The starting design is a 69-residue minibinder of three helices, modelled against the Mu-like prophage protein gp16 from Rhodobacterales, or possibly one domain of it.

Target sequence: MTISTNQLKLLWTAKTKVRLKDDDFRVALIHLTGCTSTKELDTDGFDVMMGLMEWMGFNPVSAHGPNYGDRPGMASFRQIEFIRTLWHEYTGGKAGEDELNKWLLSKWKLSSLRFLRADKAGKVITALKVMKSRAA

Starting design: MSSLRERVLEFFRRIIARPAETPRERRLREWAEQALRAVEDGDPSLIRPSDPPGRRFVERLLRFLRRRQ

The two are predicted to dock like this:
Amino acid sequence: MTISTNQLKLLWTAKTKVRLKDDDFRVALIHLTGCTSTKELDTDGFDVMMGLMEWMGFNPVSAHGPNYGDRPGMASFRQIEFIRTLWHEYTGGKAGEDELNKWLLSKWKLSSLRFLRADKAGKVITALKVMKSRAA
Amino acid sequence: MSSLRERVLEFFRRIIARPAETPRERRLREWAEQALRAVEDGDPSLIRPSDPPGRRFVERLLRFLRRRQ
Repeated sequence: MTISTNQLKLLWTAKTKVRLKDDDFRVALIHLTGCTSTKELDTDGFDVMMGLMEWMGFNPVSAHGPNYGDRPGMASFRQIEFIRTLWHEYTGGKAGEDELNKWLLSKWKLSSLRFLRADKAGKVITALKVMKSRAA
Repeated sequence: MSSLRERVLEFFRRIIARPAETPRERRLREWAEQALRAVEDGDPSLIRPSDPPGRRFVERLLRFLRRRQ
């Protein structure tokens, strides 16, 4: 089943935002999915191409999504994902977003990752790395 | 699907072989090196933990390759 018009538009938006040249995009499409046109993509091939775009820096979520989008001055999508990964590893998967928010409020005076600024994101990451290493 | 797997590996090898003169180009080469190893070994955990999008990409790519076999 080929992907929808909205999925095609999202992929082209992502390509534009990561500033990937048309030739490089075409090479990636052929080599990674075997398709010669984005119109040939099925859901699995679309997921691969979107994964590449995200890896290259495309932030696929809106400002209202769980990773809060690309907001100037705030923690990046990559930093937010890394914090969640460290929290998961530190807690052994036994503590979720509610527990993370309590920790953020207690230690950082933040009600959620939504409000984490870029200049503090590195400090939060470092703190979690230390906590994780001492709990190992 | 060995031909698709070989195309995927070649994609990353082409990026690695390019001259990397800017910081963005160096970062891209580093990403491609990680991805190549992860795909060759079938192990997404070889992507640095500081790069969750890279891990997800490799996981999707490995799943895609398995489905084409």

The binder's first helix lies against target His31 and Leu32, and its second reaches target Trp55. The third covers a mostly hydrophobic surface around target Val48, with arginines meeting the acidic residues alongside. All structures and binding outcomes here are computed, and none is measured.

## Mutant 1: position 68

Methionine goes in place of binder Arg68, a tail residue that forms a salt bridge with target Asp42. With this replacement, the target is predicted to be engaged far worse than by the starting design. No reliable complex emerges, perhaps because methionine offers the aspartate neither a charge nor a hydrogen-bond donor.

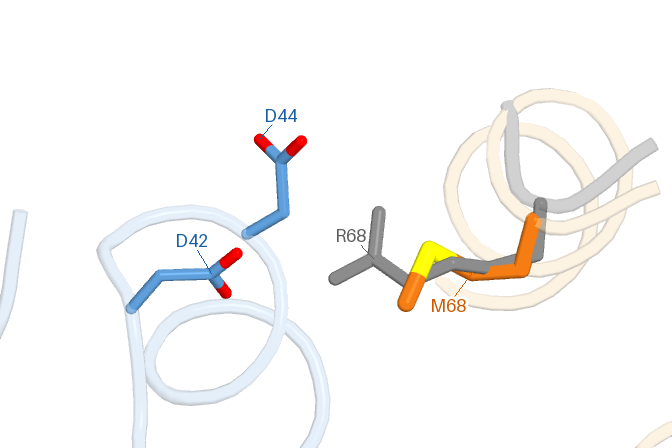
Methionine in place of Arg68 near target Asp42 and Asp44, overlaid on the earlier pose, with the old side chain gray, the new one orange and target residues blue. The close-ups each come from a single predicted structure, whose polar contacts are dashed; only those that persist from model to model count as bonds in the text.

## Mutant 2: position 67

Isoleucine goes in place of binder Arg67, which lies against target Asp44 from the third helix and pairs with its charge. Set against the running best, still the starting design, this mutant is a weaker predicted binder. Its placement is uncertain, but a hydrocarbon side chain cannot keep the salt bridge, which may explain the decline.

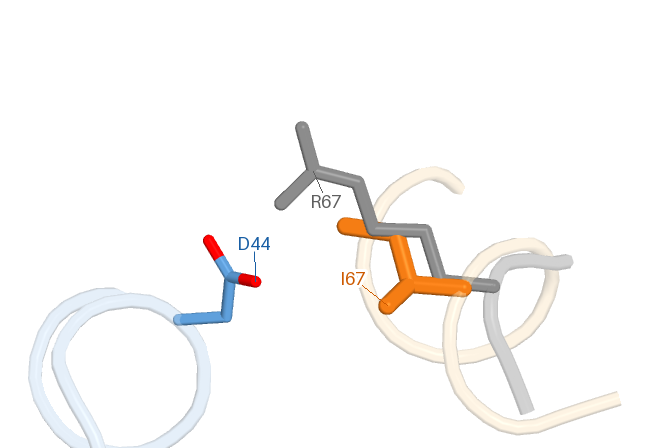
Isoleucine in place of Arg67, with target Asp44.

## Mutant 3: position 35

Leucine goes in place of binder Ala35, which touches target Trp55 from the second helix. Bearing this replacement, the binder is expected to bind more strongly, and it becomes the running best.

Leu35 keeps the contact, binder Ile15 and Leu28 join it at target Trp55, and binder Phe11 reaches target Leu52. Fuller hydrophobic enclosure of the tryptophan probably outweighs the losses, which include hydrogen bonds from binder Arg24 and Asp51.

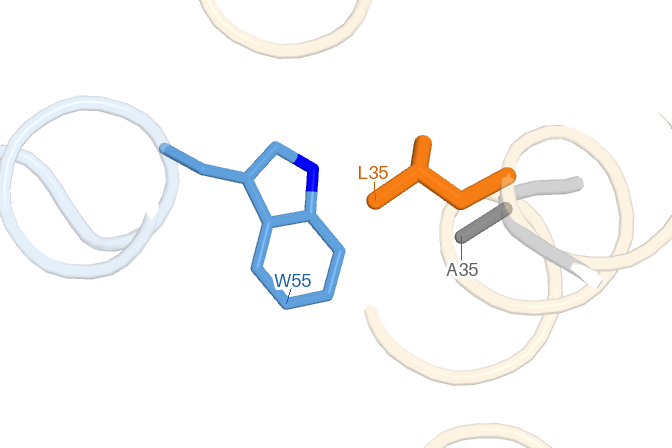
Leucine in place of Ala35, with target Trp55.

## Mutant 4: positions 8 and 57

The binder takes asparagine in place of Val8 and valine in place of Phe57. Val8 touches target Leu32 and shares a backbone hydrogen bond with target His31, while Phe57 sits among target Leu32, Val48, Gly51, Leu52 and Trp55. The prediction is that binding is sharply down, with no dependable pose. Either added polarity or lost bulk could spoil the hydrophobic center.

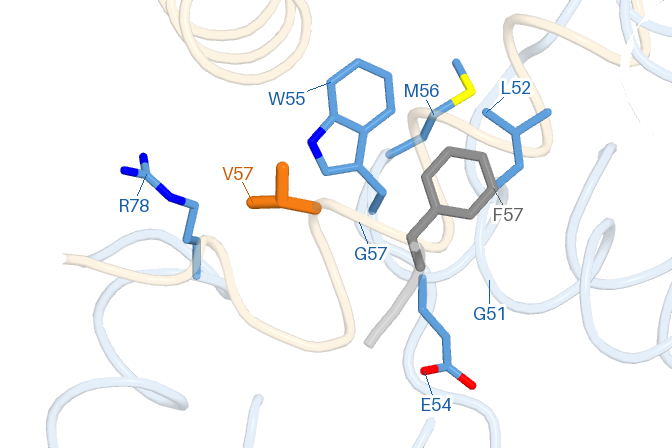
Valine in place of Phe57, overlaid on the earlier pose, near target Gly51, Leu52 and Trp55.

## Mutant 5: position 8

Threonine goes in place of binder Val8, the first-helix neighbor of target His31 and Leu32. The predicted effect on affinity is detrimental. Thr8 keeps both contacts and adds a hydrogen bond to the backbone of target His31, while peripheral contacts with target Arg78 and Phe82 disappear. The new bond may not repay the cost of burying a hydroxyl beside leucine.

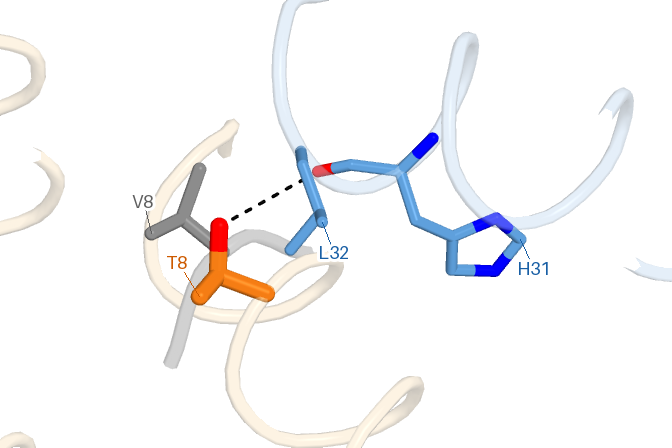
Threonine in place of Val8, with target His31 and Leu32.

## Mutant 6: positions 54 and 67

The binder takes proline in place of Gly54, which grazes target Trp55, and lysine in place of Arg67, the partner of target Asp44. If these go ahead, the running best is expected to remain much the better binder. The complex cannot be modelled with confidence. Lysine preserves the charge, so proline distorting the third helix is a plausible cause, though this pair cannot establish it.

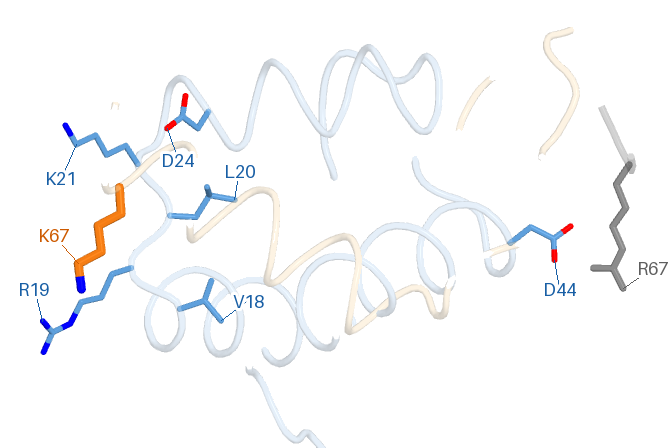
Lysine in place of Arg67, overlaid on the earlier pose, with target residues including Asp24 and Asp44.

## Mutant 7: position 60

Histidine goes in place of binder Arg60, which lies along target Asp47 and Gly51, hydrogen-bonds to the former's backbone and forms a salt bridge with target Glu54. With histidine here, predicted engagement is far worse than for the running best. No trustworthy pose shows why, though a rigid polar ring may fit poorly against the target helix.

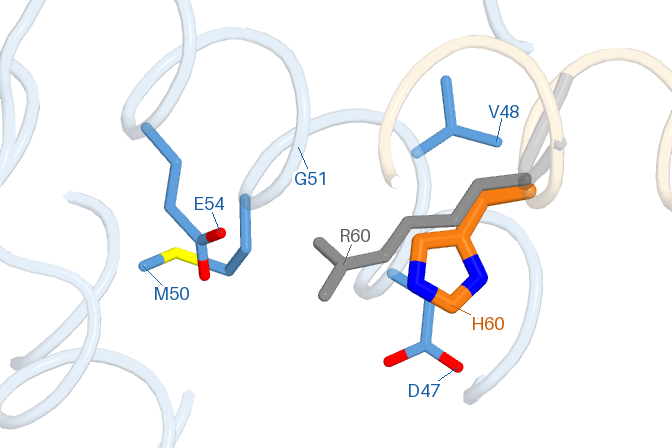
Histidine in place of Arg60, with target Asp47, Val48, Gly51 and Glu54.

## Mutant 8: positions 57 and 60

The binder takes asparagine in place of Phe57, from the hydrophobic center, and tryptophan in place of Arg60, beside target Asp47, Gly51 and Glu54. This mutant is a much weaker predicted binder than the running best and has no clear placement. The small amide may leave the center unfilled, the bulky indole may crowd the target helix, or both.

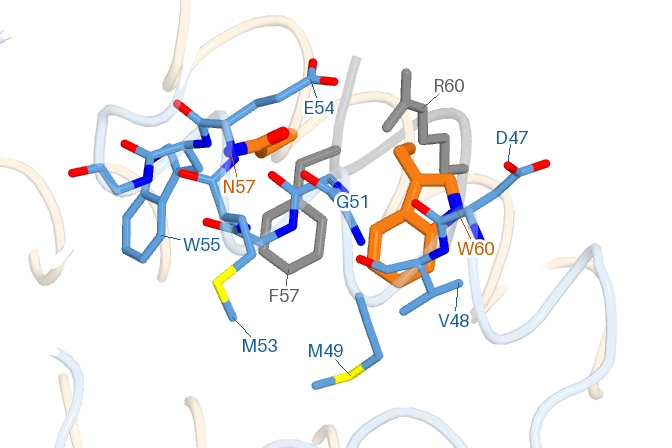
Asparagine in place of Phe57 and tryptophan in place of Arg60, overlaid on the earlier pose, along target Asp47 to Met56.

## Mutant 9: positions 14 and 54

The binder takes asparagine in place of Arg14, which rests on target Val27 from the first helix, and aspartate in place of Gly54, at the edge of target Trp55. Bearing both, it is expected to bind far less strongly, and its pose is unresolved. Asparagine may be too short, or aspartate unwelcome near an acidic target surface; their effects cannot be separated.

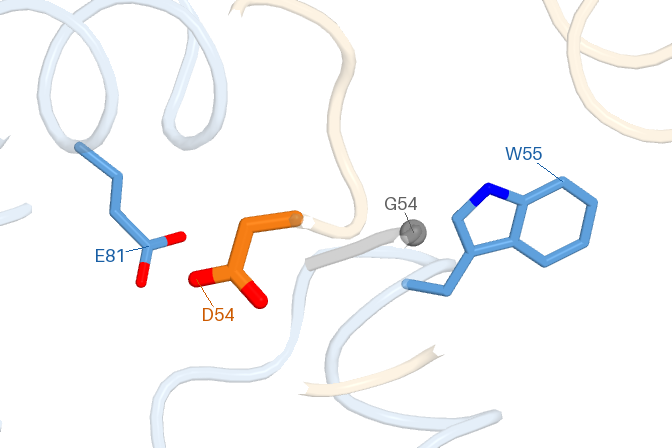
Aspartate in place of Gly54, overlaid on the earlier pose, with target Trp55 and Glu81.

## Mutant 10: position 64

Valine goes in place of binder Phe64, whose ring extends from the third helix over target Thr33, Asp44, Gly45 and Val48. Predicted binding is steeply down, and no convincing complex forms. Valine is probably too small to cover the shallow surface that the target's glycine leaves open, and it also favors helices less.

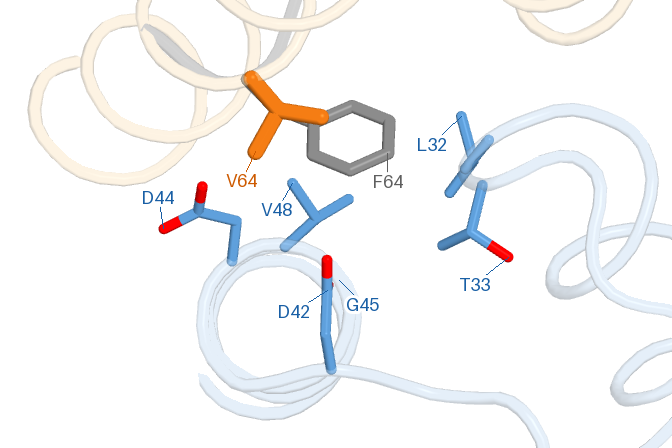
Valine in place of Phe64, with target Thr33, Asp44, Gly45 and Val48.

## Mutant 11: positions 64 and 68

The binder takes leucine in place of Phe64, over target Gly45 and Val48, and tryptophan in place of Arg68, the partner of target Asp42. The expected effect on affinity is strongly detrimental, again without a reliable pose. Losing the ring at 64 would fit the valine result, but the bulky new tail residue could also be responsible.

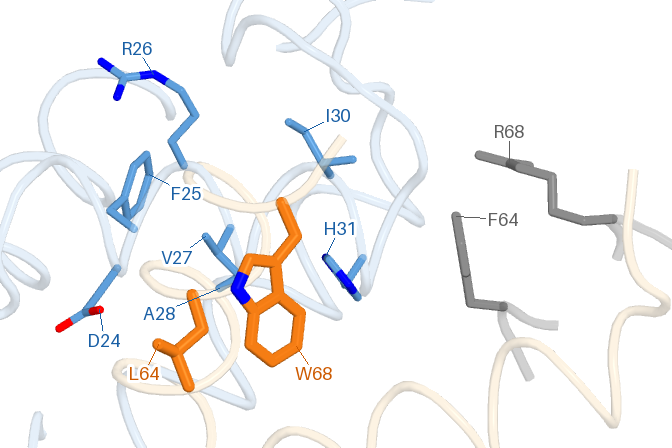
Leucine in place of Phe64 and tryptophan in place of Arg68, overlaid on the earlier pose, with target Asp24, Val27, Ala28 and His31.

## Mutant 12: positions 60 and 68

The binder takes leucine in place of Arg60, which contacts target Asp47, Gly51 and Glu54, and histidine in place of Arg68, which pairs with target Asp42. If both go ahead, the running best is predicted to be outperformed, so both are carried forward with Leu35.

Leu60 rests against target Asp47, while His68 hydrogen-bonds to target Asp42 and touches target Asp44. Neither original salt bridge is therefore indispensable. Helix-friendly leucine may fit where rings do not, and histidine keeps a polar link that methionine cannot, but neither replacement can be credited alone.

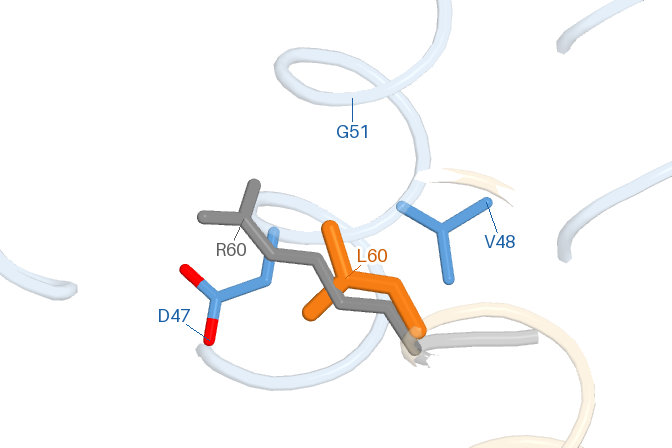
Leucine in place of Arg60, with the old binder overlaid on the new pose, near target Asp47, Val48 and Gly51.

## Mutant 13: position 57

Methionine goes in place of binder Phe57, which touches target Leu32, Val48, Gly51, Leu52 and Trp55. With methionine here, the target is predicted to be engaged far worse than by the running best. Met57 retains only target Gly51 and Leu52. Hydrophobicity alone seems insufficient, since a slender chain cannot span the site as the ring does.

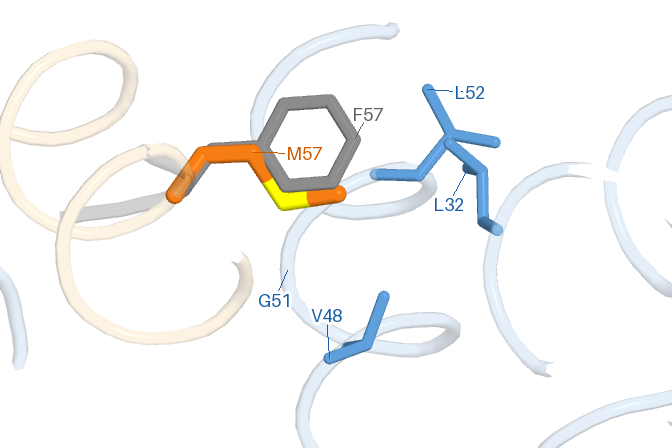
Methionine in place of Phe57, with the old binder overlaid on the new pose, among target Leu32, Val48, Gly51 and Leu52.

## Mutant 14: position 63

Tyrosine goes in place of binder Arg63, which forms a salt bridge from the third helix to target Asp47. This mutant is a much weaker predicted binder than the running best. Tyr63 only brushes target Asp44, and binder His68 loses its hold on target Asp42 and Asp44. Removing the charge pair probably loosens this whole end of the binder.

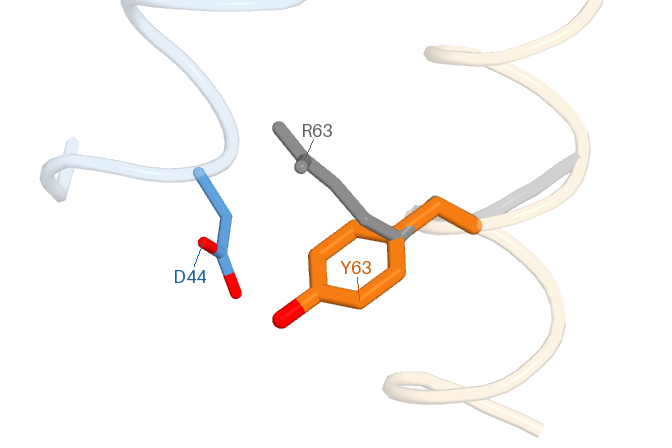
Tyrosine in place of Arg63, with the old binder overlaid on the new pose, near target Asp44.

## Mutant 15: position 18

Alanine goes in place of binder Arg18, a loop residue paired with target Asp24. Bearing it, the binder is expected to bind with about unchanged strength, and the running best stays. Ala18 makes no lasting target contact, which suggests that this peripheral salt bridge, probably exposed to water, contributes little.

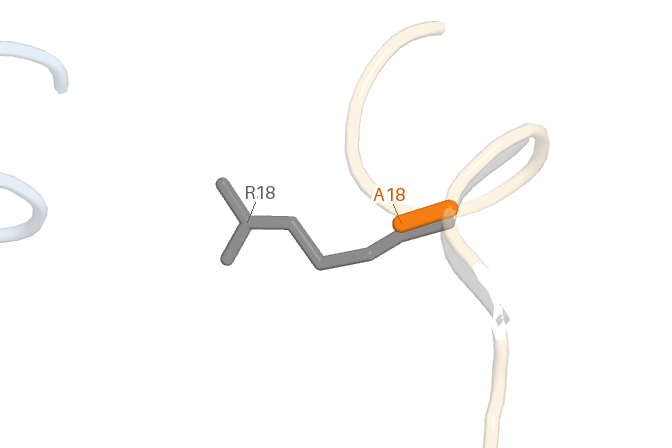
Alanine in place of Arg18, with the old binder overlaid on the new pose and no target residue close enough to draw.

## Mutant 16: positions 63 and 67

The binder takes valine in place of Arg63 and glutamate in place of Arg67, whose salt bridges run to target Asp47 and Asp44, respectively. The prediction is a large drop in binding. Val63 makes no consistent contact, and Glu67 puts negative charge beside target Asp44. Lost attraction and added repulsion probably both contribute, in line with the single replacements at these positions.

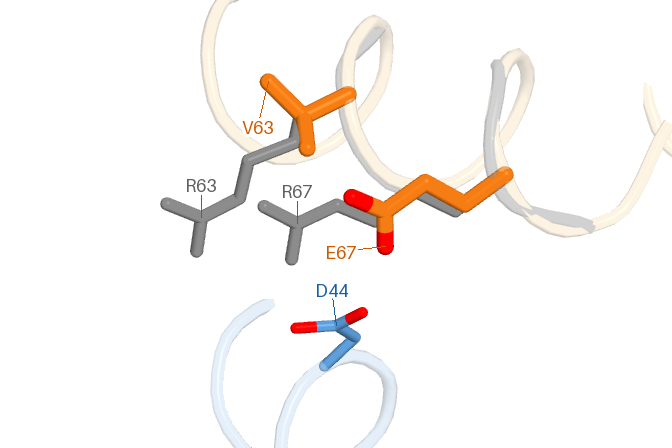
Valine in place of Arg63 and glutamate in place of Arg67, with the old binder overlaid on the new pose, near target Asp44.

## Mutant 17: position 56

Glutamate goes in place of binder Arg56, in the third helix. This arginine pairs with target Glu54 and Glu81 in the starting design but has no stable contact in the running best. The predicted effect on affinity is severely detrimental. Glu56 touches target Phe115, which does not explain the result; longer-range repulsion from the target's acidic residues might.

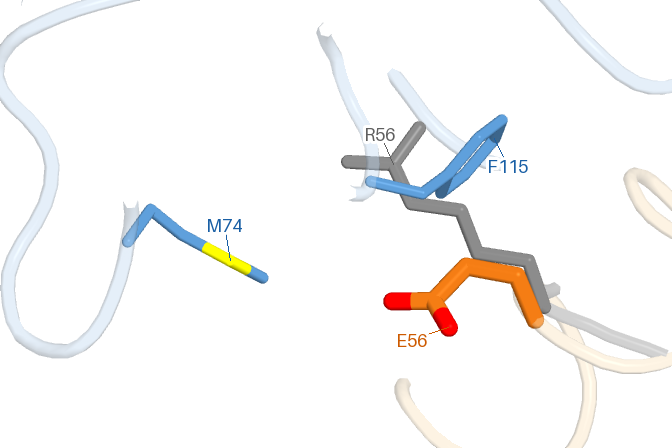
Glutamate in place of Arg56, with the old binder overlaid on the new pose, near target Met74 and Phe115.

## Mutant 18: position 7

Asparagine goes in place of binder Arg7, which leans on target His31 from the first helix. With this change, the running best is expected to be outperformed, and the mutant succeeds it.

Asn7 still touches target His31. Binder Leu4 regains target Thr33 and Leu60 reaches target Val48, although binder Leu28 leaves target Met56. The shorter, neutral side chain may let the helices settle more snugly, but the contacts give no firm explanation.

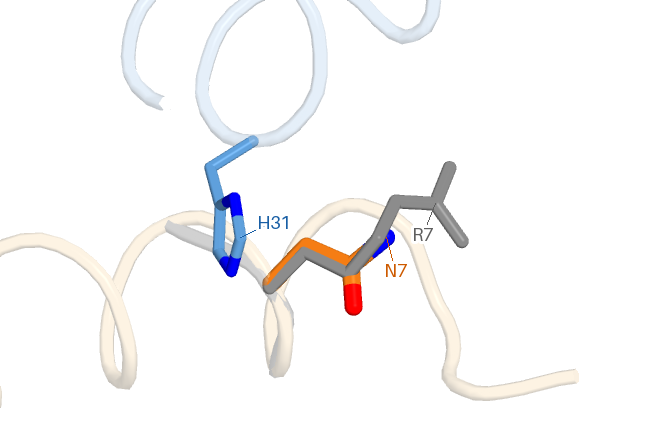
Asparagine in place of Arg7, with the old binder overlaid on the new pose, beside target His31.

## Mutant 19: position 54

Proline goes in place of binder Gly54, which lightly contacts target Trp55. With proline here, predicted engagement is far worse than for the running best, and no credible pose remains. Proline may disturb the start of the third helix or crowd the tryptophan, and it could by itself account for the outcome of mutant 6.

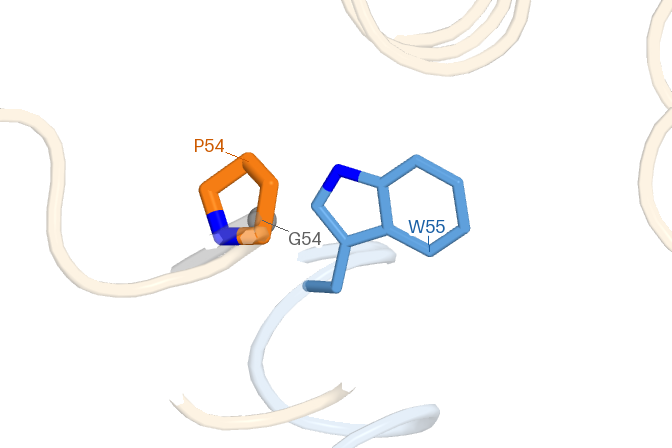
Proline in place of Gly54, with target Trp55.

## The resulting design and the target's preferences

The best design overall is mutant 18, carrying asparagine in place of Arg7, leucine in place of Ala35, leucine in place of Arg60 and histidine in place of Arg68. Its interface is modelled with confidence, and its predicted binding is far better than the starting design's.

Final sequence: MSSLRENVLEFFRRIIARPAETPRERRLREWAEQLLRAVEDGDPSLIRPSDPPGRRFVELLLRFLRRHQ

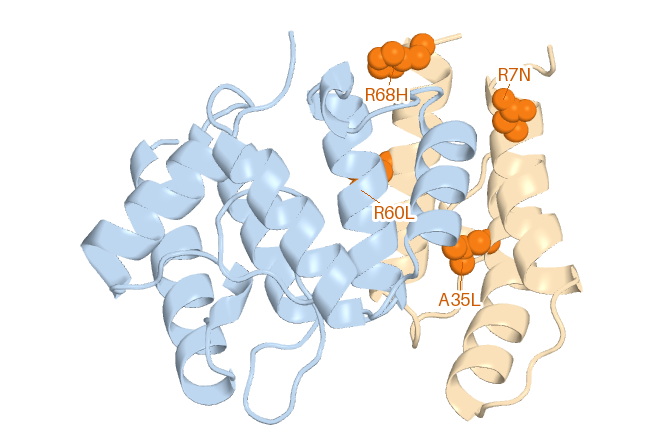
The whole final complex, with the target pale blue, the binder pale orange and the side chains that differ from the start as orange spheres.

The predictions favor a well-filled hydrophobic center. On the binder, that means phenylalanine at 57 and 64 to span the target surface around Leu32, Gly45, Val48 and Leu52, leucine at 35 against target Trp55, and nonpolar valine at 8. Binder Phe11 also covers target Leu32 and Leu52, but is never varied.

Along the acidic edge, they favor arginine at binder positions 63 and 67, facing target Asp47 and Asp44. Leucine at 60 and a hydrogen-bonding histidine at 68 are favored as a pair, and asparagine suits position 7 beside target His31. The salt bridge from binder Arg18 appears dispensable.

The changes to avoid in the binder, on these predictions, are smaller nonaromatic residues at 57 or 64, polar ones at 8, rings at 60, methionine at 68, proline at 54, and negative charge in the third helix, particularly at 56 and probably at 67.